Scientist: The target is an O-methyltransferase domain-containing protein from Nitrososphaerota.

Target sequence: MLAALKTNKPVSAEEGGGAETIFDQAKSKEKIEEIKKFTHSMHGVSIGPAMALAESFDFSKYRKMVDIGGGSGVYCIEVVKRNPNISAVVLDLEPVCKVAQEYIGKFNLQDKIQTTPLDFWKEPLPSGYDVAFLSHILHDYDQDKDTFLLKKICNGLNNDGVVLISEWLINDEKTGPPPSALMGLNMIVESYGGRNYSFAEISKMLKIAGFKRIEKRPLATPAELIVGYKS

Starting nanobody: QVQLVESGGGLVRPGGSLRLSCAASGSISRLDYMGWYRQAPGKQRELVARIFRIGVLLYADSVKGRFTISRDNAKNAVYLQMNSLKPEDTAVYYCNAVDQRYGTYEYWGQGTQVTVSS

The predicted pose of the binder on its target:
Amino acid sequence: MLAALKTNKPVSAEEGGGAETIFDQAKSKEKIEEIKKFTHSMHGVSIGPAMALAESFDFSKYRKMVDIGGGSGVYCIEVVKRNPNISAVVLDLEPVCKVAQEYIGKFNLQDKIQTTPLDFWKEPLPSGYDVAFLSHILHDYDQDKDTFLLKKICNGLNNDGVVLISEWLINDEKTGPPPSALMGLNMIVESYGGRNYSFAEISKMLKIAGFKRIEKRPLATPAELIVGYKS
Amino acid sequence: QVQLVESGGGLVRPGGSLRLSCAASGSISRLDYMGWYRQAPGKQRELVARIFRIGVLLYADSVKGRFTISRDNAKNAVYLQMNSLKPEDTAVYYCNAVDQRYGTYEYWGQGTQVTVSS
């Protein structure tokens, strides 16, 4: 996912492959620093949408949130700040989680928000949560991978849980992301064979994954929120 | 510093059960998560189960439904109940704990051997 941001190739270069050399170690360190730099950039871009989520969605019925590919943790931070009964876990790659720990610490939210390094394509997802959140994750991958991920999320949700998806959706007008975010994101989206989705396409994947009721709501233009209820 | 000591390993028949314990030298109530990893000979260490302070759980797919992680803050201990054991569960099991409040600090036990064979 984030690990191939700069290369337009599969993630194998970031995993180091077989025997590691001094040259391979230097490249791995450079990629880690680029991942951290991107994570900091996305934090700034995401503050507005994160505040909008925390204000507009009613979290009062929920206690435990998991942020899948949660980056710097900005959504968890803003949700917990406004909804003190929520506790959360940010799931991402290790260098991303280290950036998230910095931001969580700045707000003194270490008791409410945890991180865990996890490659959610290769490793199992957690269970026992009420809310799963995905921001700009689905458009990085193809529809089969996204449906598989959403099935894992549905299986891990408590009864009456929800999945919240923030995306820049396309329609017949083919609207794109803002120019400044596009410069940072272009290299990721174009590399992976992922695509921008319509609401109908995401709704279909959610229904296949087992979600029963699906809604779309405004969030912070151009981002929109899709809500999938498990029951 | 938190020291972790595993116990409860041993030899067991396929289909049998074991309960692993991980005793911590100090309070575990502030730790962000604790868990179990395992390493079979010639293989990389893999995550088995994790329990977060907030009660979210994580299980490897290969153990889901058979293993149960739990913790007891009063006893400063984490447990792994392992049921329906299979030969492929044979490994050294390591207790792990992570504290993220003021930087990331990881703690590891020495490991306990679990052998599943007829």

Colleague: Every structure and outcome here reflects how a prediction model sees the interface, rather than a laboratory measurement.

Scientist: What does V98R/D99Q do to the nanobody?

Colleague: It is predicted to improve binding and becomes the working design. In CDR3, Val98 has no stable contact, whereas Arg98 forms a salt bridge with target Glu94. Neither Asp99 nor Gln99 engages the target steadily. The charge pairing may help, but the mutations arrive together, so neither can take the credit.

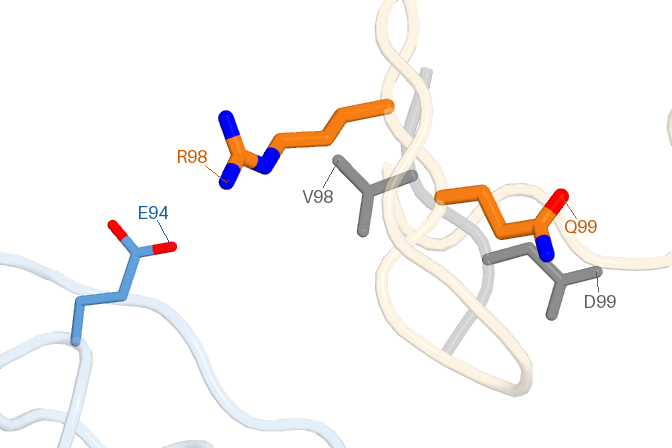
V98R/D99Q near target Glu94, with old side chains gray, new ones orange and target residues blue. These views use one predicted model apiece and draw its polar contacts as dashes; the description keeps to bonds found in a majority of the models.

Scientist: And G55A/Y102F?

Colleague: That mutant scores far below the working design. CDR3 Tyr102 touches and hydrogen-bonds to target Gln110; phenylalanine, lacking the hydroxyl, loses that contact. In CDR2, Ala55 only grazes target Lys64, as glycine does. The nanobody also shifts position, and either mutation could be responsible.

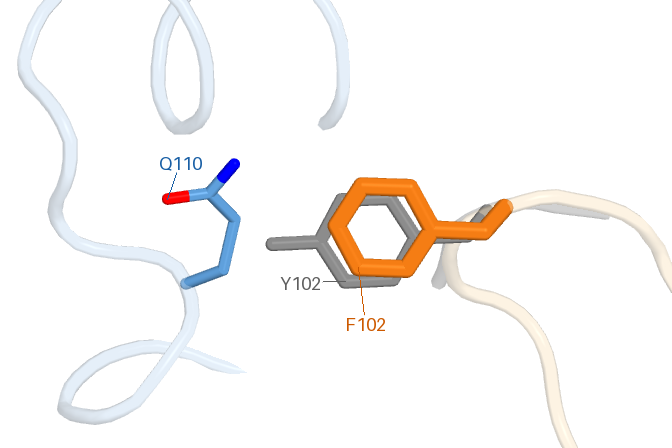
Y102F beside target Gln110.

Scientist: What about L57W?

Colleague: By the model, it is more likely to bind, so it carries forward. This CDR2 position keeps its backbone hydrogen bond to target Ser127, while the broad indole ring adds packing against Ser127 and Gly128. Covering that target loop probably explains the gain.

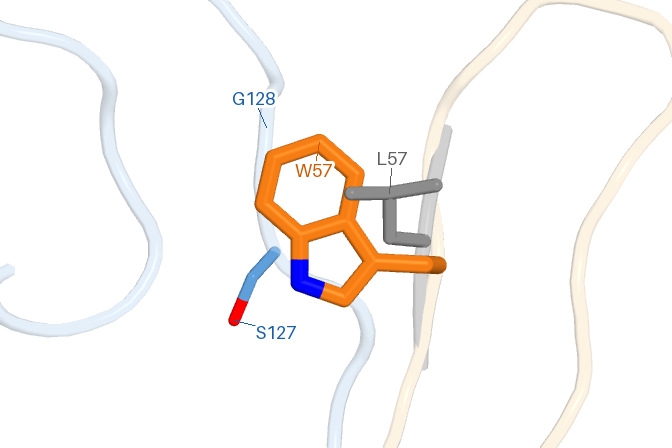
L57W with target Ser127 and Gly128.

Scientist: How does R53M/V56D fare?

Colleague: It is far less likely to bind, by the model, which cannot place it reliably. In the working design's CDR2, Arg53 hydrogen-bonds to the backbone of target Gln110 and Asp111, and Val56 rests against target Lys64, Pro126 and Tyr129. Methionine's side chain cannot donate those bonds, and burying aspartate's charge is plausibly costly.

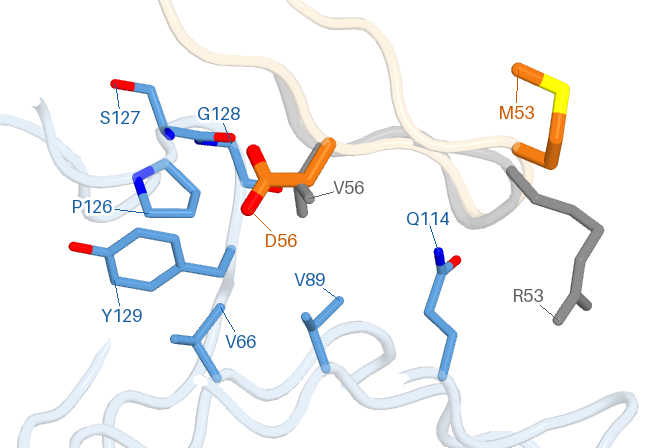
R53M/V56D laid onto the working design's pose, near target Gln114, Pro126 and Tyr129.

Scientist: What happens with V56L/Y105W?

Colleague: It scores above the working design and replaces it. Leu56 keeps valine's partners and also reaches target Val89 and Gly128, suggesting a better-filled hydrophobic patch. CDR3 position 105 has no lasting contact before or after, though a contribution from tryptophan cannot be excluded.

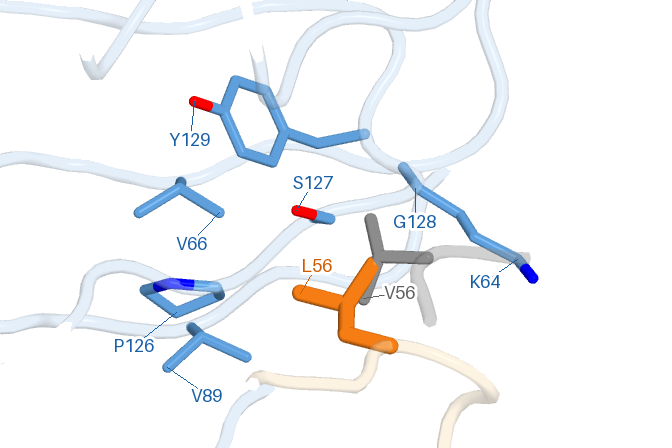
V56L among target Lys64, Val89, Pro126, Gly128 and Tyr129.

Scientist: And G55V/Y59W?

Colleague: The pair is predicted to impair binding severely, and no dependable arrangement emerges. Beforehand, CDR2 Gly55 and Tyr59 merely brush target Lys64 and Pro124, respectively, so lost contacts explain little. The larger side chains may crowd or distort the loop.

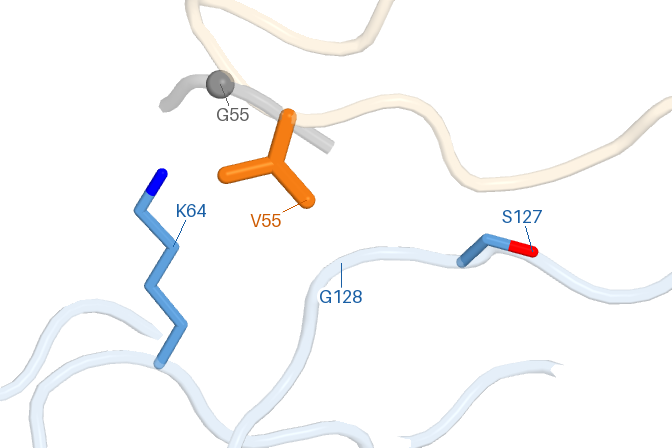
G55V laid onto the working design's pose, near target Lys64, Ser127 and Gly128.

Scientist: What does D32S/R101K change?

Colleague: Predicted binding is about the same, and the working design stays. In CDR1, Ser32 still touches target Gln114 but lacks Asp32's backbone hydrogen bond to it. In CDR3, Lys101 keeps arginine's contact with target Gln110 but loses the salt bridge to Asp111. Those bonds appear dispensable, or are offset by new contacts elsewhere.

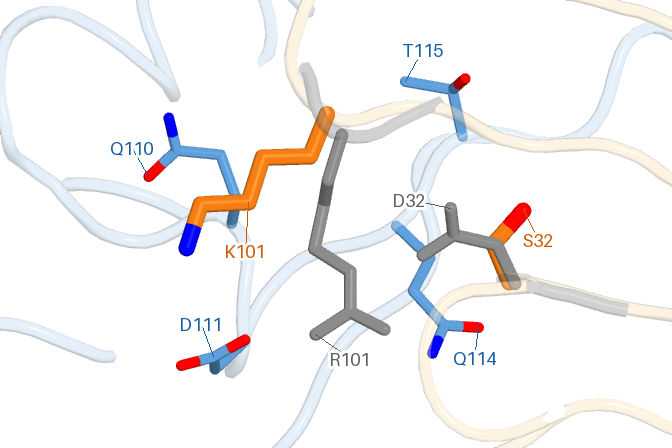
D32S/R101K with target Gln110, Asp111 and Gln114.

Scientist: How about F52I/I54N?

Colleague: This CDR2 mutant scores below the working design. Phe52 spans target Val89, Gln114, Thr116 and Pro126, while the smaller isoleucine retains only Val89 and Thr116. Asn54 gains a hydrogen bond to target Ser87 but gives up Ile54's packing along that strand and against Gln114. The surface seems to prefer broad nonpolar coverage.

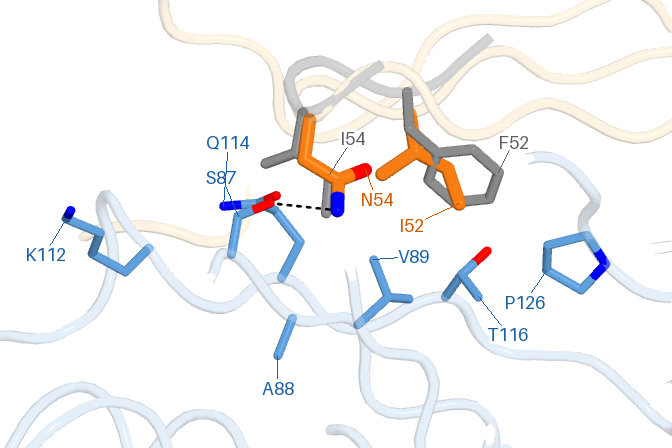
F52I/I54N against target Ser87, Val89, Gln114, Thr116 and Pro126.

Scientist: What if W57L restores the leucine?

Colleague: Binding becomes less likely, by the model, so tryptophan stays. The backbone bond to target Ser127 survives, but packing against Ser127 and Gly128 disappears. This lone reversal supports the idea that the ring itself contributes.

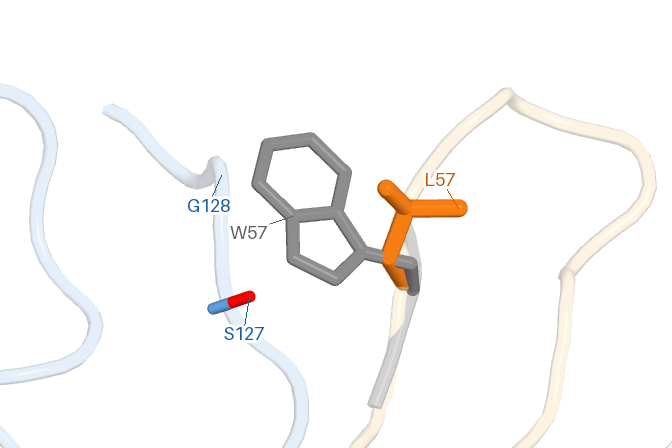
W57L beside target Ser127 and Gly128.

Scientist: And R53H/W57Q?

Colleague: It falls far below the working design in the predictions. His53 makes a backbone hydrogen bond to target Gln114 but loses arginine's bonds to the Gln110 and Asp111 backbone, perhaps for lack of reach. Gln57 keeps the backbone link to target Ser127 without tryptophan's packing. Both losses may matter.

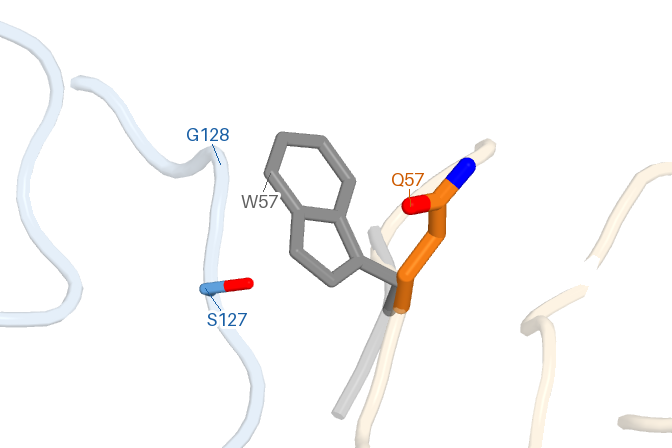
W57Q with target Ser127 and Gly128.

Scientist: What comes of R50S/L56M?

Colleague: It is predicted to impair binding greatly. In CDR2, the short Ser50 loses arginine's hydrogen bond to target Thr116. Met56 picks up target Met65 but releases Pro126 and Gly128. Binder Arg98 also loses its contacts with target Glu94 and Pro117, so the disturbance seems to spread into CDR3.

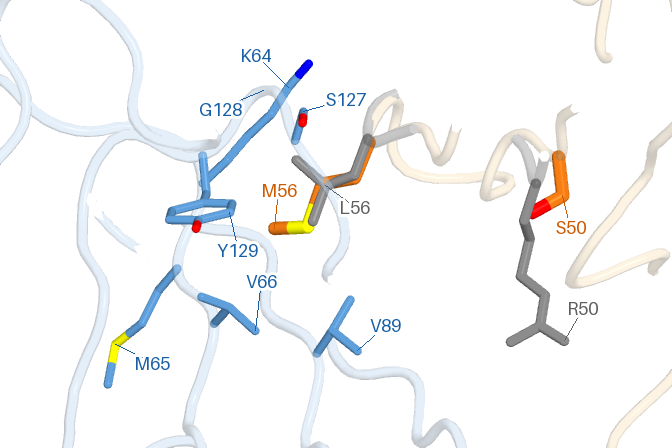
R50S/L56M with target Lys64, Met65, Val89, Gly128 and Tyr129.

Scientist: How does D32N/R98V compare?

Colleague: It scores about level with the working design and is not adopted. Asn32 preserves aspartate's contacts with target Gln114. Val98 gives up the salt bridge to target Glu94 and the contact with Pro117, suggesting that the arginine is not essential in this setting.

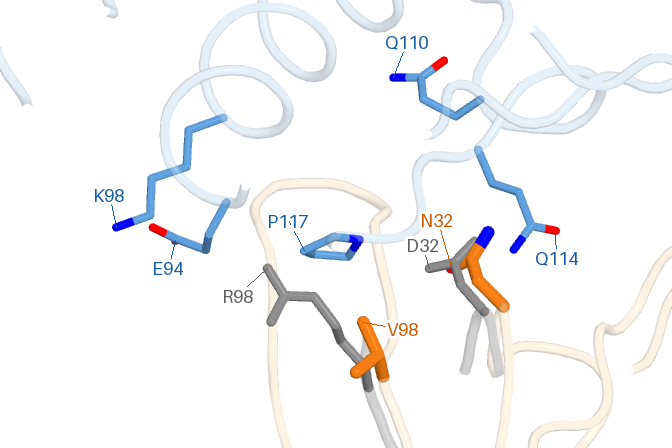
D32N/R98V near target Glu94, Gln114 and Pro117.

Scientist: What about Y33F/Q100D?

Colleague: By the model, it is about as likely to bind, so the working design stands. In CDR1, Tyr33 lies against target Thr116, which Phe33 only skims. In CDR3, Asp100 still meets target Gln101 but loses glutamine's hydrogen bonds to Thr115. A new hydrogen bond between binder Thr104 and target Lys98 may compensate.

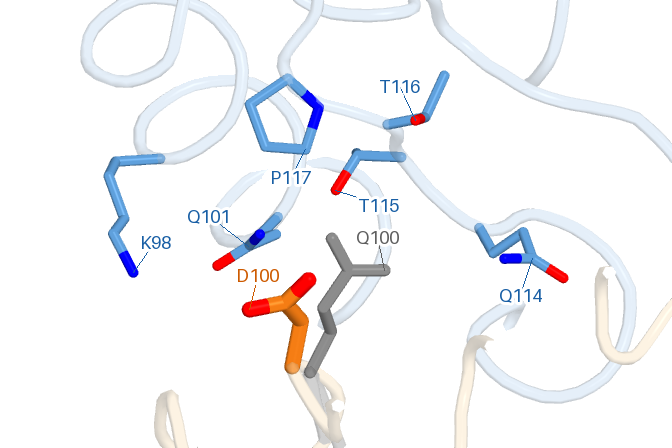
Q100D near target Lys98, Gln101 and Thr115.

Scientist: And Y33F/G55D?

Colleague: That combination scores below the working design. Here Phe33 keeps the contact with target Thr116, and Asp55, like glycine, hardly meets target Lys64. Elsewhere, binder Arg50 and Arg98 lose their bonds to the target. Since Y33F is tolerated alongside Q100D, suspicion falls on replacing glycine, whose flexibility the loop may need.

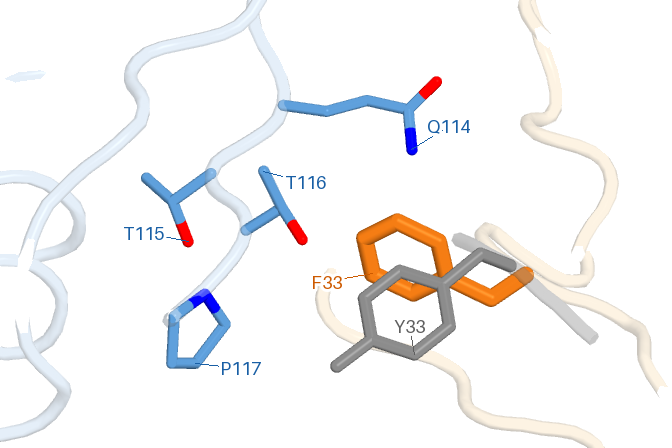
Y33F beside target Gln114, Thr115, Thr116 and Pro117.

Scientist: Which design comes out best overall?

Colleague: The one carrying V56L/L57W/V98R/D99Q/Y105W. It scores far above the start, with a confidently predicted interface.

Final nanobody: QVQLVESGGGLVRPGGSLRLSCAASGSISRLDYMGWYRQAPGKQRELVARIFRIGLWLYADSVKGRFTISRDNAKNAVYLQMNSLKPEDTAVYYCNARQQRYGTWEYWGQGTQVTVSS

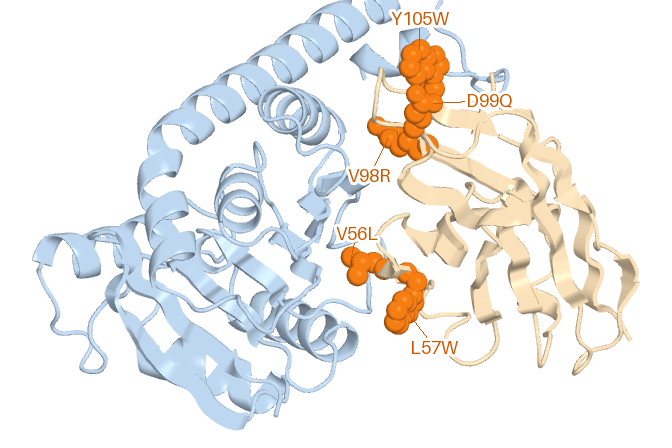
The final complex, with the target pale blue, the binder pale orange and side chains that differ from the start as orange spheres.

Scientist: So what does this target want from a binder?

Colleague: The predictions favor a largely hydrophobic CDR2: Phe52 and Ile54 across the target's strands, Leu56 between target Val89 and the Pro126 loop, and Trp57 over target Ser127 and Gly128. Only tryptophan's benefit is isolated by single mutations. Around that core, they favor long hydrogen-bond donors, with binder Arg50 reaching target Thr116 and binder Arg53 reaching the backbone of target Gln110 and Asp111. Binder positions 32, 33, 98, 100 and 101 appear more forgiving.

They argue against shortening Arg50 or Arg53, putting polar side chains at binder positions 54, 56 or 57, and replacing binder Gly55. Every mutant lacking that glycine scores lower, although each also carries another mutation.